# Varying an antibody Fv against 2-amino-thiazoline-4-carboxylic acid hydrolase

Target, the hydrolase from Alphaproteobacteria: MNVLEDYMVDPRLSLLDKTRIQAQVLVPVLRALRVELGKEKADAIVKQALRDWSKQLFADVGGRVEGSARRKWAAMHTALADVTEREVKVEMRRHDKEALEFDVTHCRFAEFFRALGEPELGALLVCATDFDIVAAGGSEVSLSRDQTLMQGAPSCTFRYAFAPRS

Starting Fv: VH: QVQLVQSGAEVKKPGASVKVSCKASGYTFTKYYIHWVRQAPGQGLEWMGYIDPEKGTTKYNEKFKGKATMTSDTSASTAYMELSSLRSDDTAVYYCARSETTPYGELDYWGQGTTVTVSS VL: DIVMTQSPSTLSASVGDRVTITCKASQSYYRTVAWYQQKPGKAPKLLISDTFDLHSGVPSRFSGSGSGTEFTLTISSLQPDDFATYFCQQSKRGVITFGQGTKLEIK

Here is the predicted structure of the unmutated complex.
Amino acid sequence: MNVLEDYMVDPRLSLLDKTRIQAQVLVPVLRALRVELGKEKADAIVKQALRDWSKQLFADVGGRVEGSARRKWAAMHTALADVTEREVKVEMRRHDKEALEFDVTHCRFAEFFRALGEPELGALLVCATDFDIVAAGGSEVSLSRDQTLMQGAPSCTFRYAFAPRS
Amino acid sequence: QVQLVQSGAEVKKPGASVKVSCKASGYTFTKYYIHWVRQAPGQGLEWMGYIDPEKGTTKYNEKFKGKATMTSDTSASTAYMELSSLRSDDTAVYYCARSETTPYGELDYWGQGTTVTVSS
Amino acid sequence: DIVMTQSPSTLSASVGDRVTITCKASQSYYRTVAWYQQKPGKAPKLLISDTFDLHSGVPSRFSGSGSGTEFTLTISSLQPDDFATYFCQQSKRGVITFGQGTKLEIK
């Protein structure tokens, strides 16, 4: 069973397809708000709303997974990997009891949002959710990511650290 | 104490059906999946599918679609697997095993196995 | 689909030896492996979950490791009780695949 099942409204749509549909609605709204309120205020309102929505979504998903915080994170991370495997290319760097480290060298989400001219929106809808999954897994897992393809870097540098297991 | 107890050995002729049972105890039956795994004589382990006893939903290995039918009875804490149109190459030991509902599919407790022999 | 290849198929060793069994699998960027021990006429037993974690009651001489597409089960000092067949296992999208098994025999 894929723990992201509720997140995938229609199983015939890829996560990328869903994200494109979300952007088609959000971009005109965001641009209208920028005209009315100015860019800084409009972007702050949209950022807060999307961050709250995503945090609650993954808190709810994590609440349906049994087990330790590490196992909750692993279930959500594995489910996400399953639904994005055709959309990203990954180079593994390290995987042991203390760490999971890899680089994303190609990402169709970054391609889309950068071509759309809205990489900041893409970072909110896509890239930031990786931290929401960690937060839903609790204090046993932390994520450091110093650069992303969405921000124009040559790769996304994922560096997960795991607390010692009991 | 978690325990999975399977029905006894079966000898069948080609074309017949068999229904193997797996009675669970020592845990909340509806909170765990029940998987079925076969092992032909001298061979390795082959995953057949699972049932979610809470929802009644199943997932099958494609190889066994149309061959195996997995059901459960939550009031009896029992899972079932029925094999239809038996052939001699269905001769195997059939295990039930449980997993948490996580994506790992780790099979932490196993039944003792049920030998099904299909003789021509 | 996941393809799991164990090596070696048969391993002969003596009590006290350090033994390593390898399982190769196709992998995107995160998968875990479980390891099982099976003795003749018995059901398999879970040894290792989540690539690294000993299942309850498993002796500390067993350990798991892995990175990328290669995963190992190590027995640091082989005991008589450890002569058995060992299987690795992965899952993807709810589908479980076992390696073909490694038979560990007394030398």
């Amino acid at each position: 069973m894929n723990v992201l099942e509720d997140y995938m409204v229609d199983p015939r749509l890829s996560l990328l397809d869903k994200t494109r549909i979300q952007a088609q609605v959000l971009v005109p709204v965001l641009r209208a708000l920028r005209v009315e309120l100015g860019k800084e205020k409009a972007d702050a309102i949209v950022k807060q709303a999307l961050r709250d929505w995503s945090k609650q979504l993954f808190a709810d998903v994590g609440g349906r997974v049994e087990g330790s915080a590490r196992r909750k994170w692993a279930a959500m991370h594995t489910a996400l990997a399953d639904v994005t495997e055709r959309e990203v290319k990954v180079e593994m760097r390290r995987h042991d009891k203390e760490a999971l480290e890899f680089d994303v060298t190609h990402c169709r989400f970054a391609e889309f949002f950068r071509a759309l001219g809205e990489p900041e929106l893409g970072a909110l809808l896509v890239c930031a959710t990786d931290f929401d999954i960690v937060a839903a897994g609790g204090s046993e897992v932390s994520l450091s990511r110093d650069q992303t393809l969405m921000q124009g870097a040559p790769s996304c540098t994922f560096r997960y650290a795991f607390a010692p297991r009991s | 104490q978690v325990q999975l107890v399977q029905s006894g050995a079966e000898v069948k002729k080609p074309g017949a059906s068999v229904k193997v049972s797996c009675k669970a105890s020592g845990y909340t039956f509806t909170k765990y999946y029940i998987h079925w795994v076969r092992q032909a004589p001298g061979q390795g382990l082959e995953w057949m599918g699972y049932i979610d006893p809470e929802k009644g939903t199943t997932k099958y290995n494609e190889k066994f679609k149309g061959k195996a039918t997995m059901t459960s009875d939550t009031s009896a804490s029992t899972a079932y697997m029925e094999l239809s149109s038996l052939r001699s190459d269905d001769t195997a030991v059939y295990y039930c095993a449980r997993s948490e509902t996580t994506p790992y599919g780790e099979l932490d407790y196993w039944g003792q196995g049920t030998t099904v022999t299909v003789s021509s | 689909d996941i393809v799991m290849t164990q090596s070696p198929s048969t391993l002969s060793a003596s009590v006290g030896d350090r033994v390593t069994i390898t399982c190769k699998a196709s992998q995107s960027y995160y998968r875990t492996v479980a390891w099982y021990q099976q003795k003749p006429g018995k059901a398999p037993k879970l040894l290792i979950s989540d690539t690294f974690d000993l299942h309850s009651g498993v002796p500390s001489r067993f350990s798991g490791s892995g990175s990328g597409t290669e995963f190992t089960l190590t027995i640091s000092s082989l005991q008589p009780d450890d002569f058995a067949t060992y299987f690795c296992q992965q899952s993807k999208r709810g589908v479980i695949t076992f390696g073909q098994g490694t038979k560990l025999e007394i030398k």

The site spans a helical surface around target Arg71 to Glu85, neighbouring strands from Val88 to Phe102, and Arg165 in a loop. Binder residues carry the label HC (heavy chain) or LC (light chain); unlabelled residues are the target's. Numbering is sequential along each chain, rather than by an antibody scheme.

All structures and binding effects here are predictions, and none is measured. Each variant is compared with the parent sequence, the best design so far.

## HC T102S

Q: Would HC T102S be a gain or a loss for predicted binding?

A: Neither one. In CDR-H3, HC Thr102 hydrogen-bonds to Arg71, which serine hardly reaches. LC Tyr29 also loses its hydrogen bond to Thr84, so neither bond seems decisive here. The parent sequence stays.

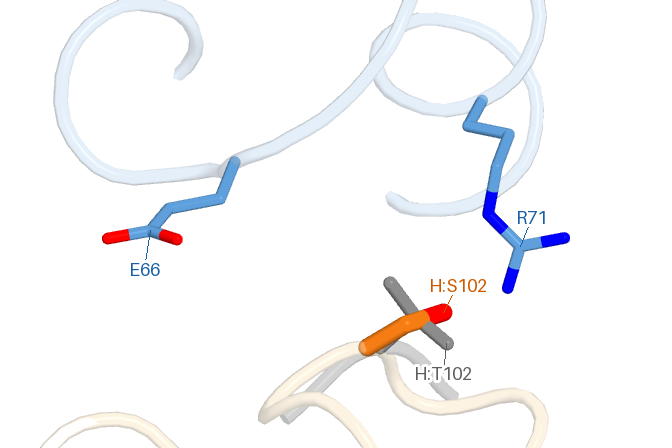
HC T102S beside Glu66 and Arg71, with the old side chain gray, the new one orange and target residues blue. In every panel, a dashed line is a polar contact in that particular model; the text goes by what most predictions agree on, which may be fewer bonds.

## LC T32V and LC R93K

Q: Is predicted binding enhanced by LC T32V with LC R93K?

A: Yes, enhanced. LC position 32 makes no lasting target contact before or after. In CDR-L3, LC Lys93 still touches and hydrogen-bonds to Asp82, without the arginine's salt bridge to Glu85 in this model. The contacts do not explain the gain, and neither replacement can be credited alone. Both are carried forward.

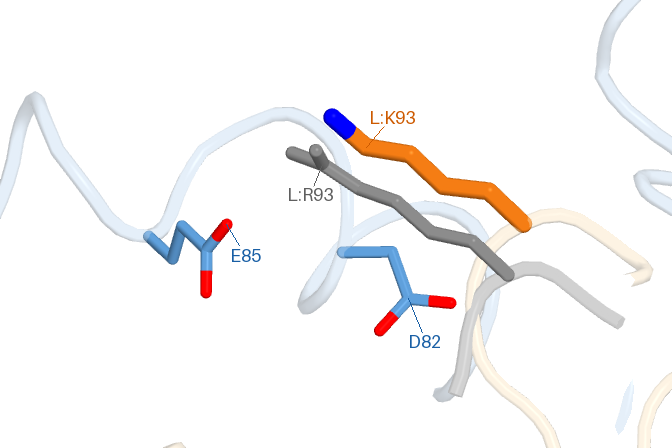
LC R93K with target Asp82 and Glu85.

## HC E100D

Q: Is the HC E100D variant expected to keep, gain or lose binding?

A: Likely to keep it. Aspartate is one carbon shorter but preserves this CDR-H3 salt bridge to Arg71, suggesting that charge matters more than reach. Some LC Tyr29 contacts lapse without evident cost. The replacement is not adopted.

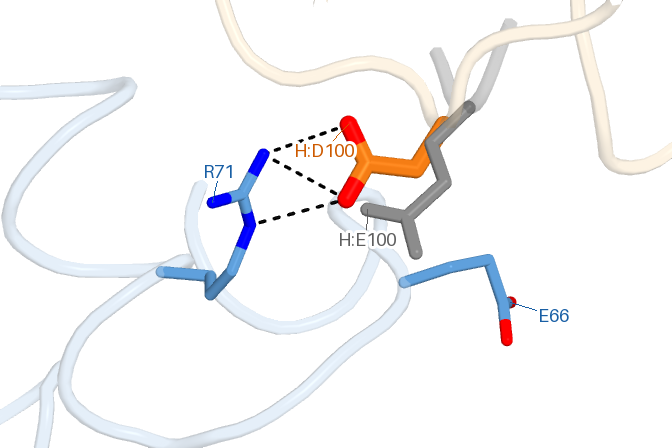
HC E100D with target Glu66 and Arg71.

## LC Y29V

Q: Would LC Y29V be a gain or a loss for modelled binding?

A: A large loss. In CDR-L1, LC Tyr29 lies against His77, Ala81, Val88, Val90 and Phe102, and hydrogen-bonds to Thr84 and the Ala81 backbone. Valine is probably too small for this largely nonpolar pocket, and it has no hydroxyl. The variant cannot be placed reliably, so its contacts are unknown. Tyrosine stays.

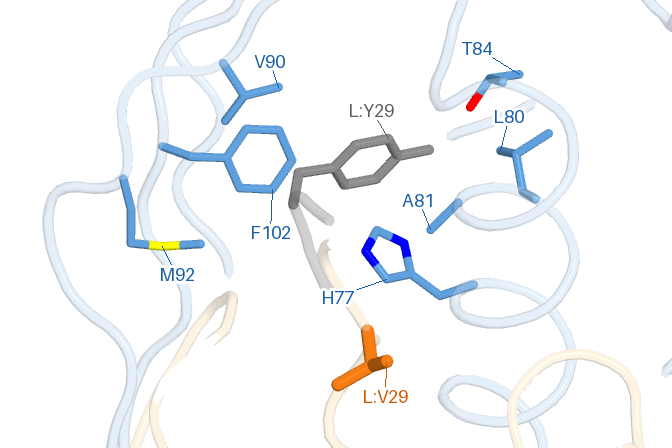
LC Y29V laid onto the parent's pose, among target His77, Ala81, Thr84, Val90 and Phe102.

## HC Y104I

Q: Is computed binding enhanced by the HC Y104I variant?

A: Yes, enhanced. In CDR-H3, HC Tyr104 rests on Arg71 and Ala74, whereas isoleucine covers Ala74, Ala75 and Thr78. Nearby, HC Thr102 gains contact with Ala75 and HC Pro103 with Ala79. A compact, branched side chain plausibly fits the small residues of this helix better than a broad ring. The replacement joins the parent sequence.

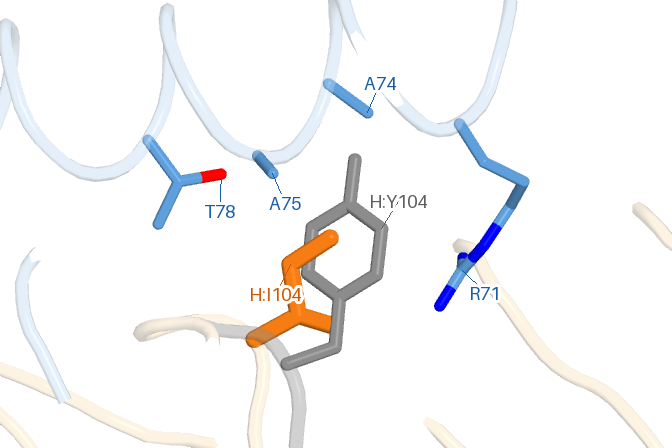
HC Y104I with target Arg71, Ala74, Ala75 and Thr78.

## LC R31G

Q: Should we expect LC R31G to keep, gain or lose binding?

A: Likely to lose a great deal. LC Arg31, in CDR-L1, forms a salt bridge with Asp82; glycine only grazes Thr78 and His95. LC Tyr30 gains contacts, but LC Tyr29 loses its packing against Ala81 and Val88 and its bond to Thr84. Both the missing charge and a more flexible loop may contribute. Arginine stays.

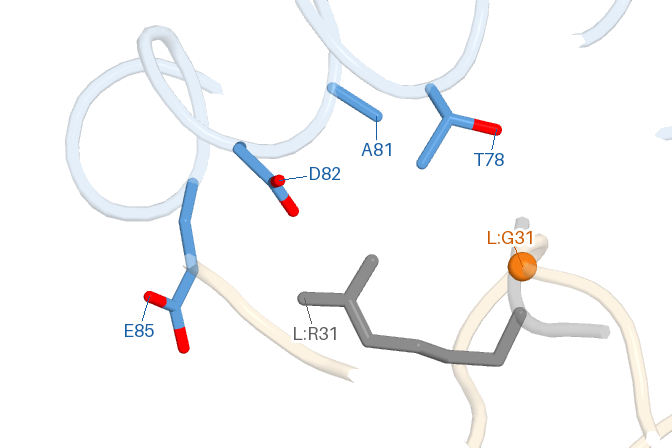
LC R31G with target Thr78, Ala81, Asp82 and Glu85.

## LC R31W

Q: Would LC R31W be a gain or a loss for predicted binding?

A: A loss. Tryptophan meets Ala81, Leu100 and Phe102 and makes a backbone hydrogen bond with His95. However, the Asp82 salt bridge goes, and LC Tyr29 loses its hold on Thr84, Val88 and Phe102. As with glycine, removing arginine disturbs that tyrosine, and the new packing apparently cannot compensate. The parent sequence stands.

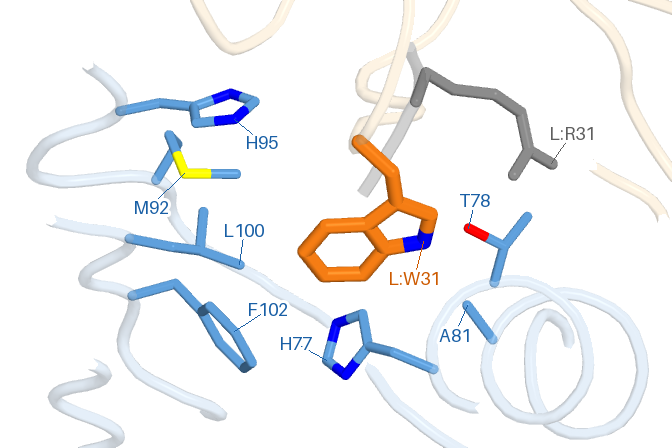
LC R31W with target Ala81, His95, Leu100 and Phe102.

## HC T101P

Q: Is modelled binding enhanced by the HC T101P variant?

A: Yes, enhanced. In CDR-H3, HC Thr101 only brushes Val3, while proline sits against Arg64. HC Asp52 and HC Glu54 in CDR-H2 also engage Arg64. Elsewhere, Glu85 gains a hydrogen bond from LC Ser28 and loses a salt bridge to LC Lys93, a contact that varies between models. Proline may hold the loop in a shape that lets the acidic residues approach Arg64. It is carried forward.

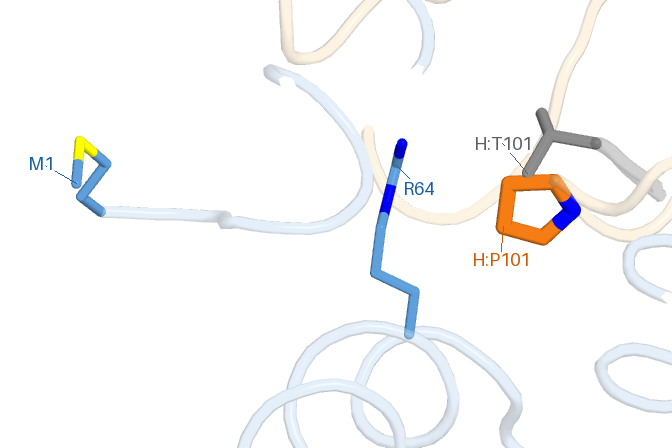
HC T101P with target Met1 and Arg64.

## HC E100D and HC P103L

Q: Is HC E100D with HC P103L expected to keep, gain or lose binding?

A: Likely to lose heavily. Within CDR-H3, HC Asp100 retains the Arg71 salt bridge, and HC Leu103 adds Met1 and Asn2 to proline's contact with Ala79. Yet HC Asp52 and HC Glu54 both lose their salt bridges to Arg64. HC E100D alone is neutral in an earlier parent, which casts suspicion on leucine, though the combination could be responsible. Neither is kept.

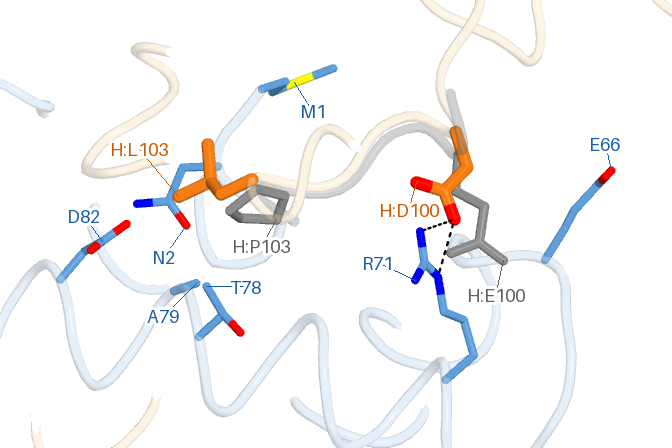
HC P103L and HC E100D with target Met1, Asn2, Arg71 and Ala79.

## LC K92R

Q: Would LC K92R be a gain or a loss for computed binding?

A: Neither one. Both basic residues form a salt bridge from CDR-L3 to Glu85. Arginine adds packing there, while LC Ser28 loses its bond to the same glutamate. Either positive side chain seems adequate, and lysine stays.

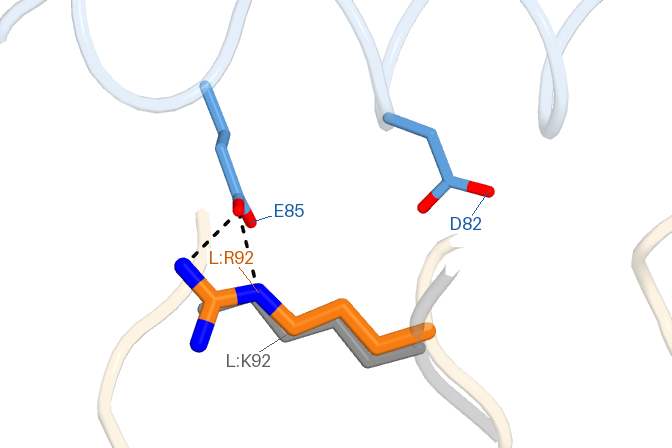
LC K92R with target Asp82 and Glu85.

## HC P101V and LC S28N

Q: Is predicted binding enhanced by HC P101V with LC S28N?

A: No, diminished. HC Val101 still touches Arg64, but LC Asn28 in CDR-L1 lacks serine's hydrogen bond to Glu85. HC Ile104 and LC Tyr29 also lose contacts, although LC Tyr30 gains some. Giving up proline's rigidity may matter, but this variant cannot separate the two replacements. Both are dropped.

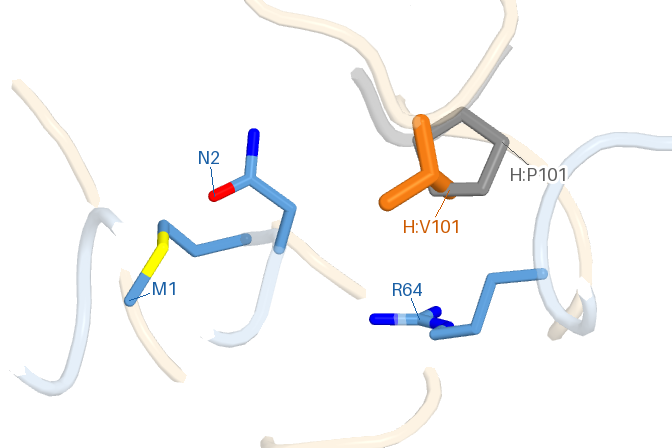
HC P101V with target Met1, Asn2 and Arg64.

## HC K31I

Q: Should we expect HC K31I to keep, gain or lose binding?

A: Likely to keep it. In CDR-H1, HC Lys31 lies against Glu66 and pairs with its charge. Isoleucine preserves only the packing, so this salt bridge appears dispensable. The parent sequence is unchanged.

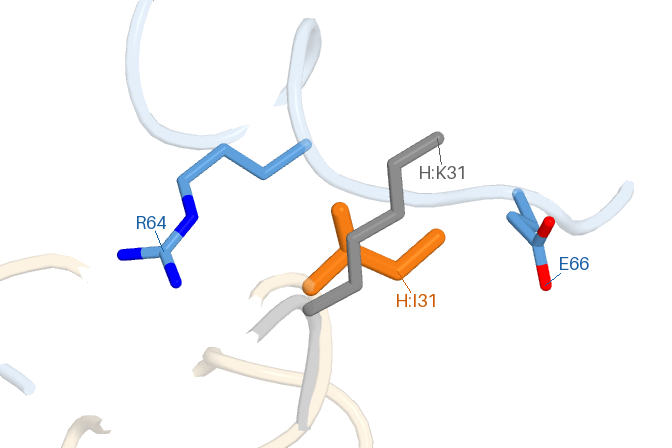
HC K31I with target Arg64 and Glu66.

## LC S28G

Q: Would LC S28G be a gain or a loss for modelled binding?

A: Neither one. Glycine gives up serine's hydrogen bond and scarcely meets Glu85. The bond therefore seems to contribute little, and its absence alone is unlikely to explain the result for HC P101V with LC S28N. Serine stays.

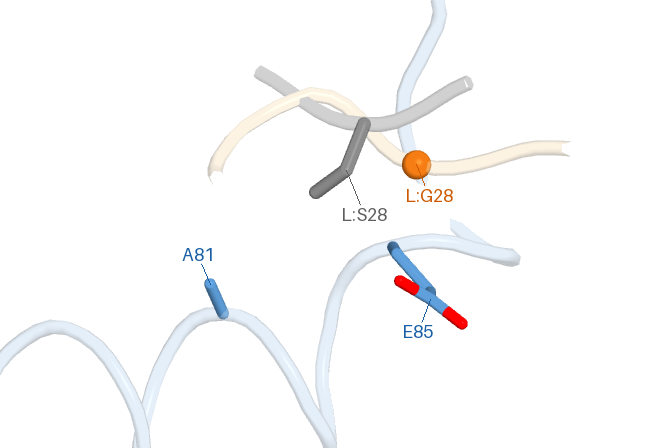
LC S28G with target Ala81 and Glu85.

## HC E100L

Q: Is computed binding enhanced by the HC E100L variant?

A: No, diminished. Leucine trades the Arg71 salt bridge for contact with Glu66. HC Glu54 also loses packing against Arg64, and LC Arg31 switches from Glu85, its partner in this parent, to Asp82. Since aspartate alone is tolerated at HC position 100, negative charge is probably what counts. Glutamate is retained.

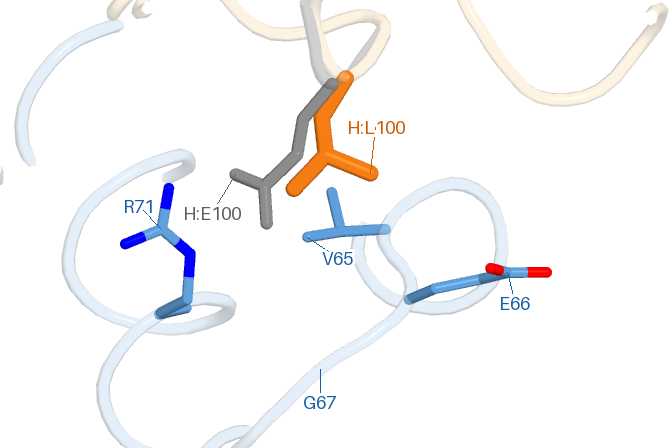
HC E100L with target Val65, Glu66, Gly67 and Arg71.

## HC I104P

Q: Is the HC I104P variant expected to keep, gain or lose binding?

A: Likely to lose it by a wide margin. Proline abandons isoleucine's contacts with Ala74, Ala75 and Thr78 and merely skims Arg71. The Fv shifts on the target, losing contacts with Arg64 and Glu66. Proline probably offers too little reach and distorts the loop at this point. Isoleucine stays.

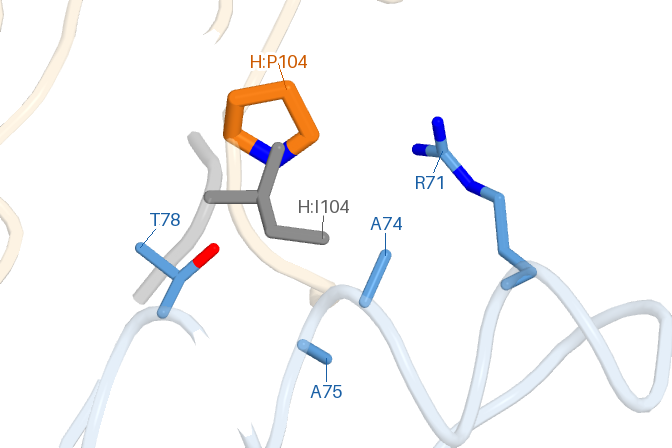
HC I104P with target Arg71, Ala74, Ala75 and Thr78.

## LC T32V, LC R93K, HC Y104I and HC T101P together

The best design overall: VH: QVQLVQSGAEVKKPGASVKVSCKASGYTFTKYYIHWVRQAPGQGLEWMGYIDPEKGTTKYNEKFKGKATMTSDTSASTAYMELSSLRSDDTAVYYCARSEPTPIGELDYWGQGTTVTVSS VL: DIVMTQSPSTLSASVGDRVTITCKASQSYYRVVAWYQQKPGKAPKLLISDTFDLHSGVPSRFSGSGSGTEFTLTISSLQPDDFATYFCQQSKKGVITFGQGTKLEIK

With these four replacements, the Fv is predicted to bind far better than the starting design, and its interface is modelled with confidence.

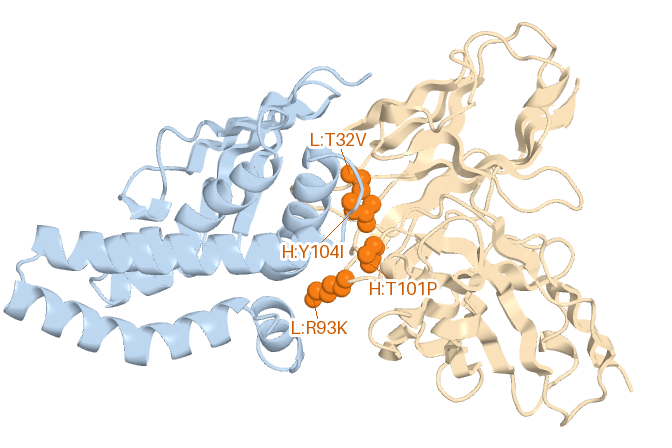
The whole final complex, with the target pale blue, the binder pale orange and side chains that differ from the start as orange spheres.

## What this target wants from a binder

On the light chain, the predictions favor tyrosine at LC 29, filling the pocket between helix and strands, and arginine at LC 31, facing Asp82 and Glu85. Lysine and arginine serve about equally at LC 92. LC Tyr30, LC Phe52 and the acidic LC Asp50 and LC Asp53 near Arg165 also form part of the interface, though no variant tests them.

On the heavy chain, they favor an acidic residue at HC 100 for Arg71, proline at HC 101 beside Arg64, and isoleucine at HC 104 on the alanine-rich helix. HC Pro103 and the salt bridges from HC Asp52 and HC Glu54 to Arg64 look worth preserving, on less direct evidence. HC 31, HC 102 and LC 28 each tolerate the single replacement tried alone there.

The predictions argue against shrinking LC Tyr29, exchanging LC Arg31 for glycine or tryptophan, removing the charge at HC 100, and placing proline at HC 104. Several variants gain contacts while losing predicted binding, so a replacement is best judged by its effect on the whole interface.